# Side-chain substitutions in a minibinder against 8-oxo-dGTP diphosphatase

The target was 8-oxo-dGTP diphosphatase from Candidatus Berkiella cookevillensis.

Target sequence: MKIVRVVLARNISIVMVDLNNTKLKPSRVLPLEVAVGILVNEQKQLLLTQRQSHQPYSNYWEFPGGKIEQFETPLVGLVRELTEEIGISELDAHSFLTVQHVYPEYCVRLRVFWVRDYQGIPFGKEGQSLAWCSRAELKNYPLLPANDVIIQALESLEIL

Starting binder sequence: MKTYEFKSVKEFKKFVESKEFKEIMKRGGGLNIIIDLSGMTEEDIKEIDKLLDEVIEYAKSLN

In silico complex, binder last:
């Protein structure tokens, strides 16, 4: 169970926090807030980024995003993370999904945005690989379980 | 672990106030909450975030 929870958290950078054993103190549950961007191109493909070799669960794929910093709005955090990771700017994005995982040891809130438009061409600004992936191709990628929840929600909403 | 999906502020608020929610939290097995925001205003989203915070506060109170 903890390993499954850690894998879910690691997929969205939450793993880096949970790999520190001081974060397993049950009496002090702090929410970790993460922004996630769903970019769709003209071919209805979704953008994925590959975790690098120095990261936990290296070579797994995930939607781009990262930790929302203290006192940032979720949107401000998303813009900052996407600029830092894939070099895009001037986002036309809105949140469409919130997922909150509540466990005895930790709590995670994901704010998922639909990114309808942006400036620039996405590239692996931190050296990571990128892939534009169709709905049918998603199952061929080694995705962490957190991505499955997002994909299922997208399918439920008839967006893919 | 149980996963619950909500599409409105009213639905989610009703769940947070329910006996079922309290029983799930007391068992300590974890809870996944999914909120579809696509039909919500900014005011609705603020209310959702408030309710999500109340879930965390309730979880803290049980420790």
């Amino acid at each position: 169970m903890k390993i499954v929870r850690v894998v879910l958290a690691r997929n969205i950078s939450i793993v880096m926090v949970d790999l520190n054993n001081t974060k397993l103190k049950p009496s002090r549950v702090l929410p970790l807030e993460v922004a996630v961007g769903i970019l769709v191109n003209e071919q209805k493909q979704l953008l994925l980024t590959q975790r690098q070799s120095h990261q936990p669960y290296s070579n797994y794929w995930e939607f781009p995003g990262g930790k929302i910093e203290q006192f940032e709005t979720p949107l401000v955090g998303l813009v900052r993370e996407l600029t830092e990771e894939i070099g895009i700017s001037e986002l036309d994005a809105h949140s469409f999904l919130t997922v909150q995982h509540v466990y005895p040891e930790y709590c995670v809130r994901l704010r998922v945005f639909w990114v309808r438009d942006y400036q620039g061409i996405p590239f692996g600004k931190e050296g990571q690989s990128l892939a534009w992936c169709s709905r049918a191709e998603l199952k061929n990628y080694p995705l962490l379980p957190a991505n499955d929840v997002i994909i299922q929600a997208l399918e439920s909403l008839e967006i893919l | 672990m149980k996963t619950y999906e909500f599409k409105s502020v009213k639905e989610f608020k009703k769940f947070v106030e329910s006996k079922e929610f309290k029983e799930i939290m007391k068992r300590g097995g974890g809870l996944n909450i999914i909120i579809d925001l696509s039909g919500m205003t900014e005011e609705d989203i603020k209310e959702i975030d408030k309710l999500l915070d109340e879930v965390i506060e309730y979880a803290k109170s049980l420790n």

All structures and outcomes below were computed, and none was confirmed by experiment.

1. Following D49N, in its third helix, the binder was predicted to bind more weakly. D49 had formed a salt bridge with target R111, whereas the variant could not be placed reliably. Asparagine has a similar size but no charge, suggesting that the charge mattered. The starting design remained the template.

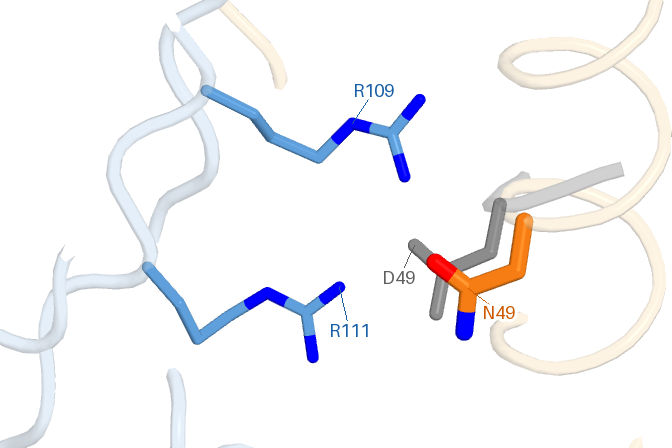
D49N overlaid on the earlier pose near target R109 and R111, with the old side chain gray, the new one orange and target residues blue. Throughout, dashed lines are the polar contacts of just the one model drawn; some don't hold up in repeat predictions, and the text doesn't count them.

2. The L52F substitution, in the same helix, seemed to hurt predicted binding greatly and was dropped. L52 had packed against target Q100 and R109 and made a backbone hydrogen bond to Q100. No dependable pose emerged with phenylalanine, whose rigid ring may have fitted this space poorly.

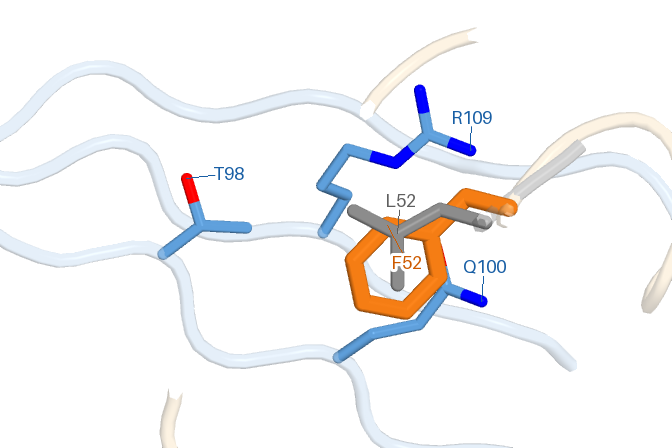
L52F overlaid on the earlier pose near target T98, Q100 and R109.

3. The L37E variant was expected to bind far more tightly and became the template. In the loop after the binder's second strand, leucine had rested against target S95, F96 and L97. Glutamate kept the S95 contact and a backbone hydrogen bond with F96, and added a hydrogen bond to T98. A polar partner for that hydroxyl-bearing stretch probably outweighed the lost packing.

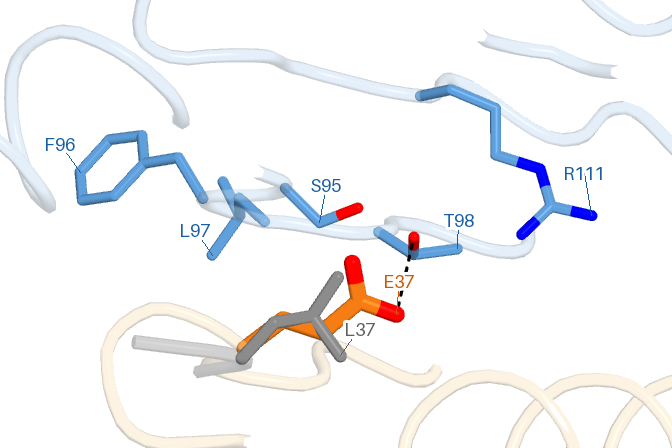
L37E beside target S95, F96, L97, T98 and R111.

4. When I33H, E37W, I56N and K60I were assessed together, predicted binding was far weaker, and the set was discarded. No reliable pose was found. Tryptophan removed the binder's newly acquired carboxylate, and asparagine put a polar group where I56 had packed against target P31, Q100 and C107, but no substitution could be blamed individually.

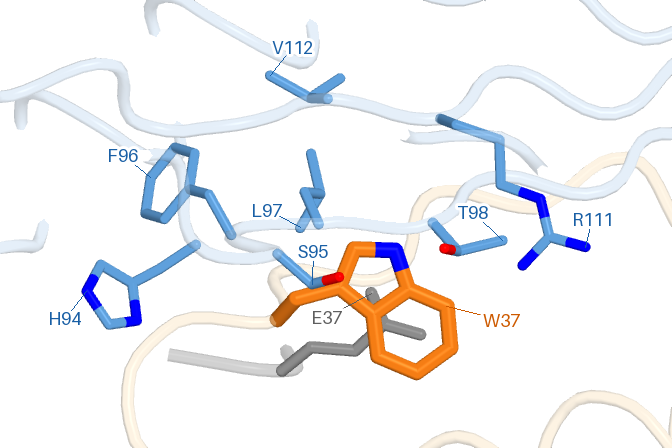
E37W overlaid on the earlier pose near target S95, F96, L97 and T98.

5. With R27E, D36F, I56V and N63Q, binding was expected to increase, and all four entered the template. In a shifted pose, binder E27 formed a salt bridge with target R10. D36 had only grazed the target, whereas F36 packed against R5, L97, A153 and L157, a largely nonpolar patch suited to an aromatic ring. Binder V56 retained target Q100 and C107 but lost P31, and Q63 reached the backbone of target P104 with a hydrogen bond. The credit could not be apportioned.

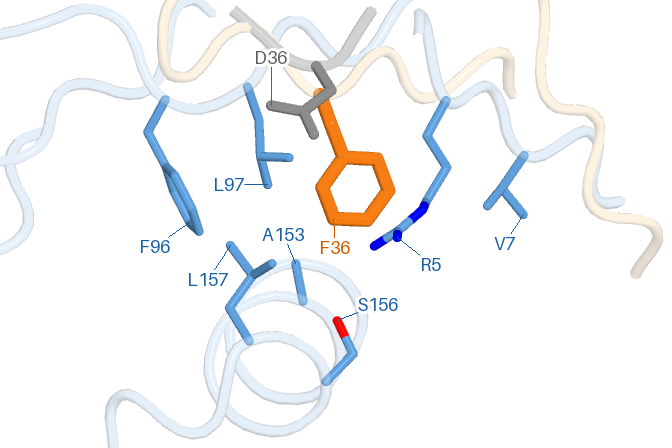
D36F among target R5, L97, A153 and L157.

6. Introducing E5Q and L52M gave much looser predicted binding, so neither was kept. Binder E5, in the first strand, had touched target I3 and formed a salt bridge with R5, while L52 had packed against target Q100 and R109. The variant had no trustworthy pose, and either the lost charge or the more flexible methionine could have been responsible.

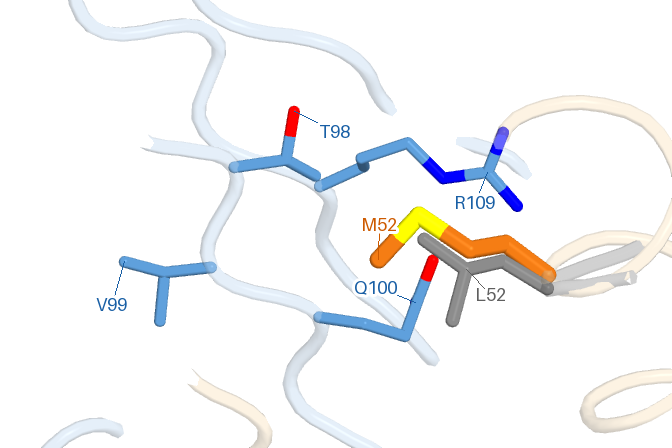
L52M overlaid on the earlier pose near target T98, Q100 and R109.

7. Following I45K and K60A, both in the third helix, the binder was predicted to bind more strongly, and this variant became the template. Position 45 still only brushed target S95. K60 had lacked a stable contact in the previous template, whereas the small, nonpolar A60 packed against target V29. The pose also moved, bringing binder M1 back against target Y103 and giving E37 a hydrogen bond to target S95, so the gain may have been partly indirect.

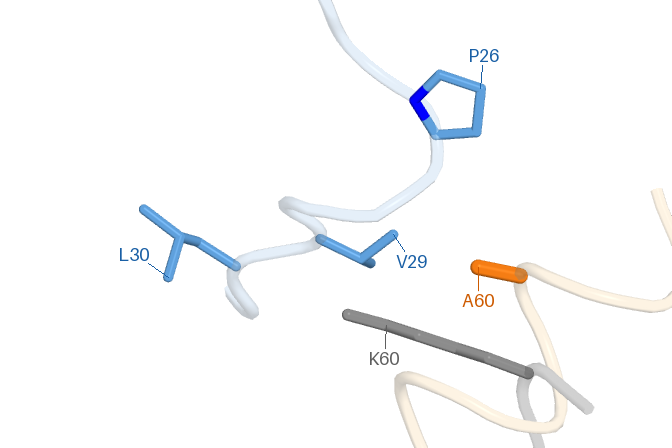
K60A near target P26, V29 and L30.

8. The L31V substitution, in the second strand, seemed to do little to predicted binding, and leucine was retained. Valine preserved the backbone hydrogen bond with target V102 and added packing against it. The position apparently tolerated a smaller aliphatic residue.

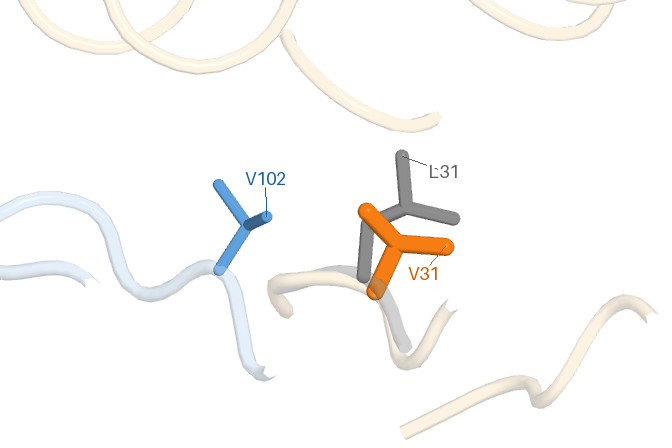
L31V beside target V102.

9. The I33D variant was expected to bind far less tightly than the template and was rejected. The backbone hydrogen bond with target Q100 survived, but the pose shifted, and binder M1 and E37 lost their respective contacts with target Y103 and the T98 backbone. Aspartate favors strands much less than isoleucine does and may have unsettled this one.

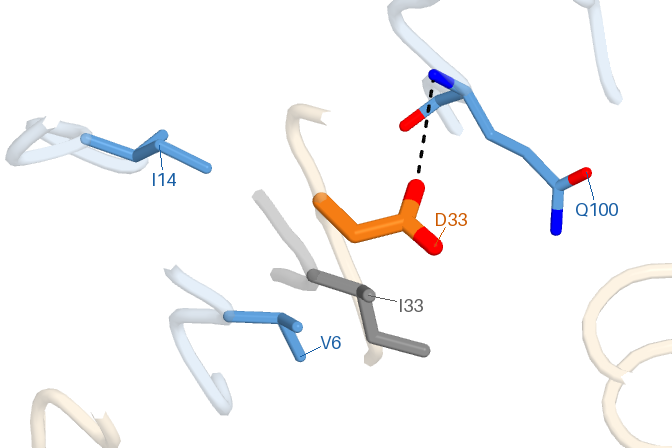
I33D near target V6, I14 and Q100, with the old binder overlaid on the new pose.

10. Assessed alone, L31R was predicted to bind far more weakly and was not adopted. Like valine, arginine kept the backbone bond and packed against target V102, yet here the binder moved and its M1 left target Y103. The local contacts did not explain the loss, though a long, charged side chain may have suited this nonpolar neighbor poorly.

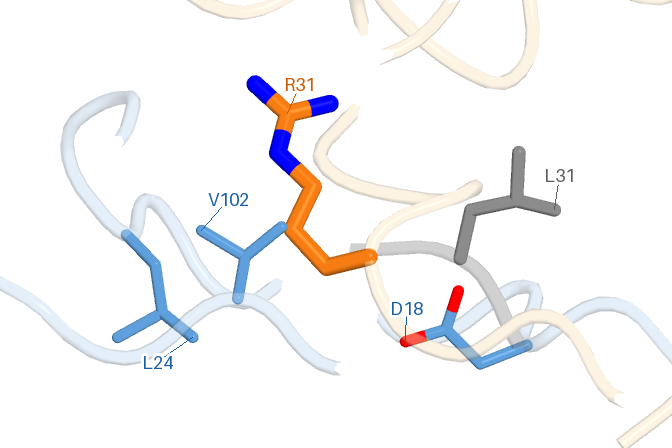
L31R near target D18, L24 and V102, with the old binder overlaid on the new pose.

11. Once G30P, I33T, D49P and Q63L were combined, binding was expected to fall sharply, and the template stood. Binder P30 and T33 found new contacts with target N11 and L8 in an altered pose. However, P49 lost the salt bridge to target R111, and L63 could not repeat glutamine's hydrogen bond to target P104. Proline might also have distorted the third helix.

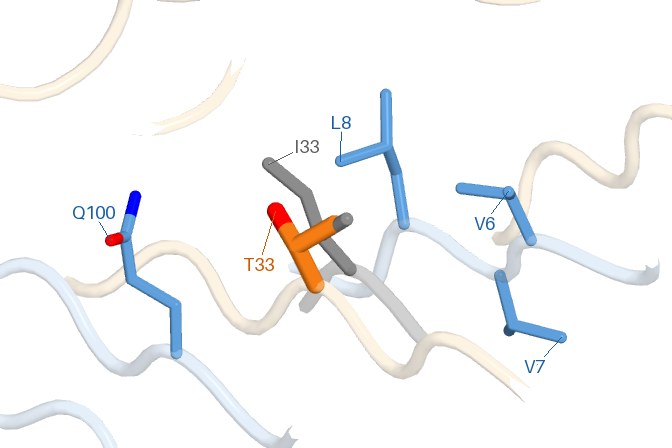
I33T near target V6, V7, L8 and Q100.

12. Introducing N32Y and I35Y into the second strand gave far looser predicted binding, and both were set aside. Binder Y32 exchanged a hydrogen bond to target H101 for broad packing that included V99, H101 and V149. Binder Y35 kept its backbone bond with target T98 and added a hydrogen bond to R111. The two rings may have displaced the binder, since its E37 lost contact with target L97 and the T98 backbone.

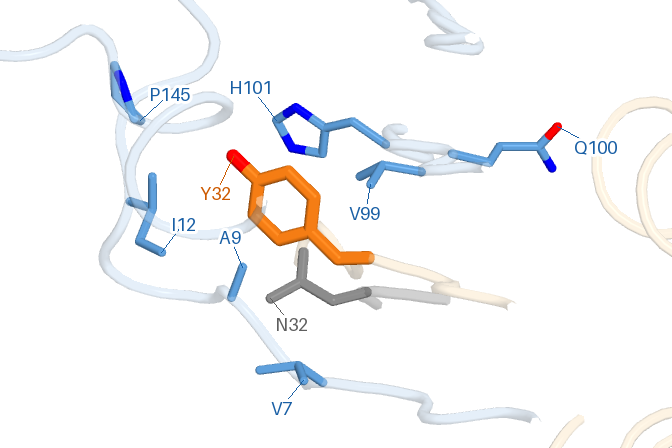
N32Y among target V7, A9, I12, V99 and H101.

13. Following F15Y and E37H, the binder was predicted to bind much more weakly, leaving the template unchanged. Y15, in the first helix, gained a contact with target M16, and H37 reproduced glutamate's hydrogen bonds. The pose nevertheless shifted, costing binder M1 its contact with target Y103 and Q63 its bond to target P104. The contacts did not reveal which substitution was responsible.

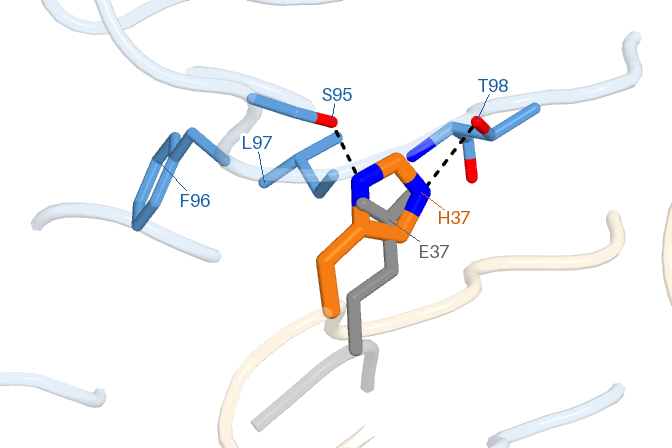
E37H beside target S95, F96, L97 and T98, with the old binder overlaid on the new pose.

14. The combination of I33L, E37D, D49S and L52A seemed to hurt predicted binding severely and was abandoned. It yielded no credible pose. Three substitutions shortened side chains that had reached target S95 and T98, R111, and Q100 and R109, respectively, so several losses may have compounded.

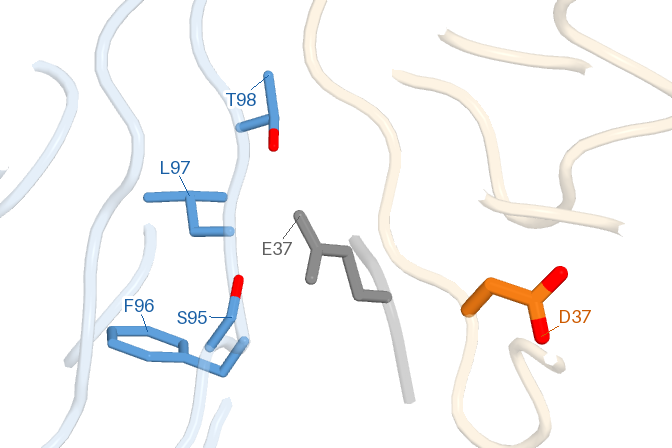
E37D overlaid on the earlier pose near target S95, F96, L97 and T98.

15. The variant carrying L31K and N32F was expected to bind far less tightly and was not retained. It could not be placed with confidence. Lysine again put a positive charge at the position that paired with target V102, and phenylalanine lacked the amide with which N32 could bond to target H101. Either might have sufficed.

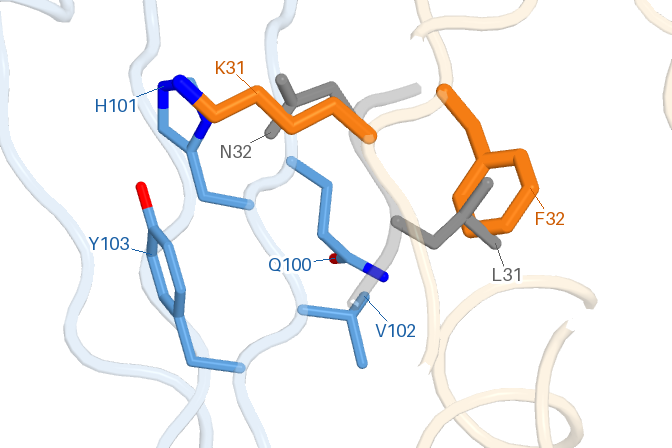
L31K and N32F overlaid on the earlier pose near target Q100, H101, V102 and Y103.

16. When I33A was assessed, predicted binding was far weaker, and isoleucine stayed. As with aspartate, the backbone bond to target Q100 persisted while the pose moved and binder M1 lost target Y103. Because alanine is uncharged, charge alone could not account for both results. Isoleucine's branched, hydrophobic bulk may instead have supported the strand within the binder's fold.

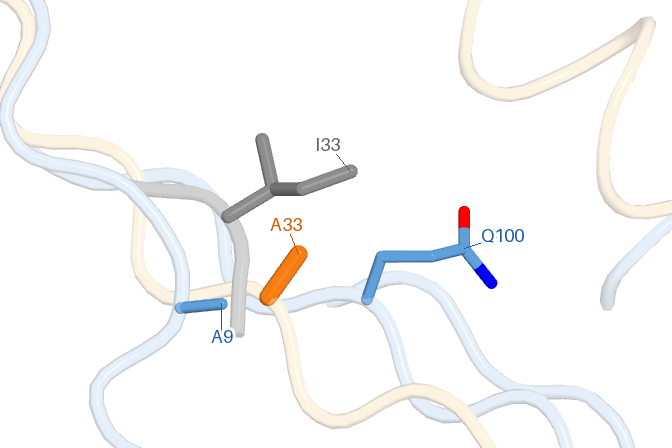
I33A near target A9 and Q100.

17. With M25V, I35T, E37H and V55Y, binding was expected to decrease greatly, and none was carried forward. Binder V25 lost methionine's packing against target V102, while T35, H37 and Y55 largely preserved their predecessors' contacts. In the shifted pose, the backbone bonds from binder L31 to target V102 and from L52 to target Q100 disappeared. The individual effects remained unresolved.

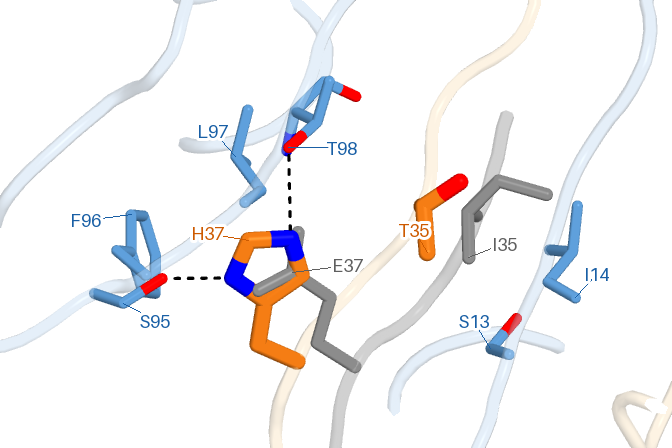
E37H and I35T near target S95, F96, L97 and T98, with the old binder overlaid on the new pose.

The best design was the template from round 7, carrying R27E, D36F, L37E, I45K, I56V, K60A and N63Q. It had a confidently modelled interface and was predicted to bind far more strongly than the starting design.

Final binder sequence: MKTYEFKSVKEFKKFVESKEFKEIMKEGGGLNIIIFESGMTEEDKKEIDKLLDEVVEYAASLQ

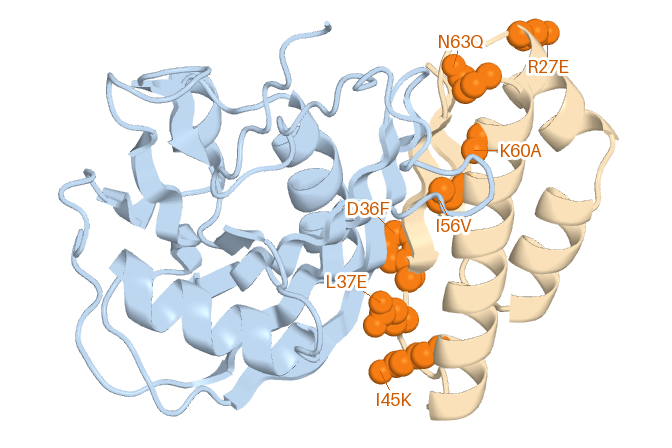
The final complex, with the target pale blue, the binder pale orange and side chains that differ from the start shown as orange spheres.

Overall, the predictions favored a binder strand whose residues 31, 33 and 35, followed by loop residue 37, paired through the backbone with target V102, Q100, T98 and F96. Along it, they preferred leucine or valine at 31, isoleucine at 33 and glutamate at 37, which bonded to target S95 and T98. Asparagine at 32, facing target H101, and phenylalanine at 36, covering target L97, A153 and L157, also featured, although neither was tested alone. In the third helix, the favored arrangement placed acidic residues at 49 and 53 opposite target R111 and R109, leucine at 52, and small nonpolar residues at 56 and 60 against target V29, followed by glutamine at 63 bonding to target P104.

The predictions disfavored positive charge at binder position 31, a small or acidic residue at 33, neutralizing D49 and an aromatic ring at 52. Variants with aromatic residues at 32 or replacements for E37 also fared poorly, though always alongside other substitutions. New contacts were not enough in themselves, and often accompanied weaker predicted binding when the binder moved and gave up established ones.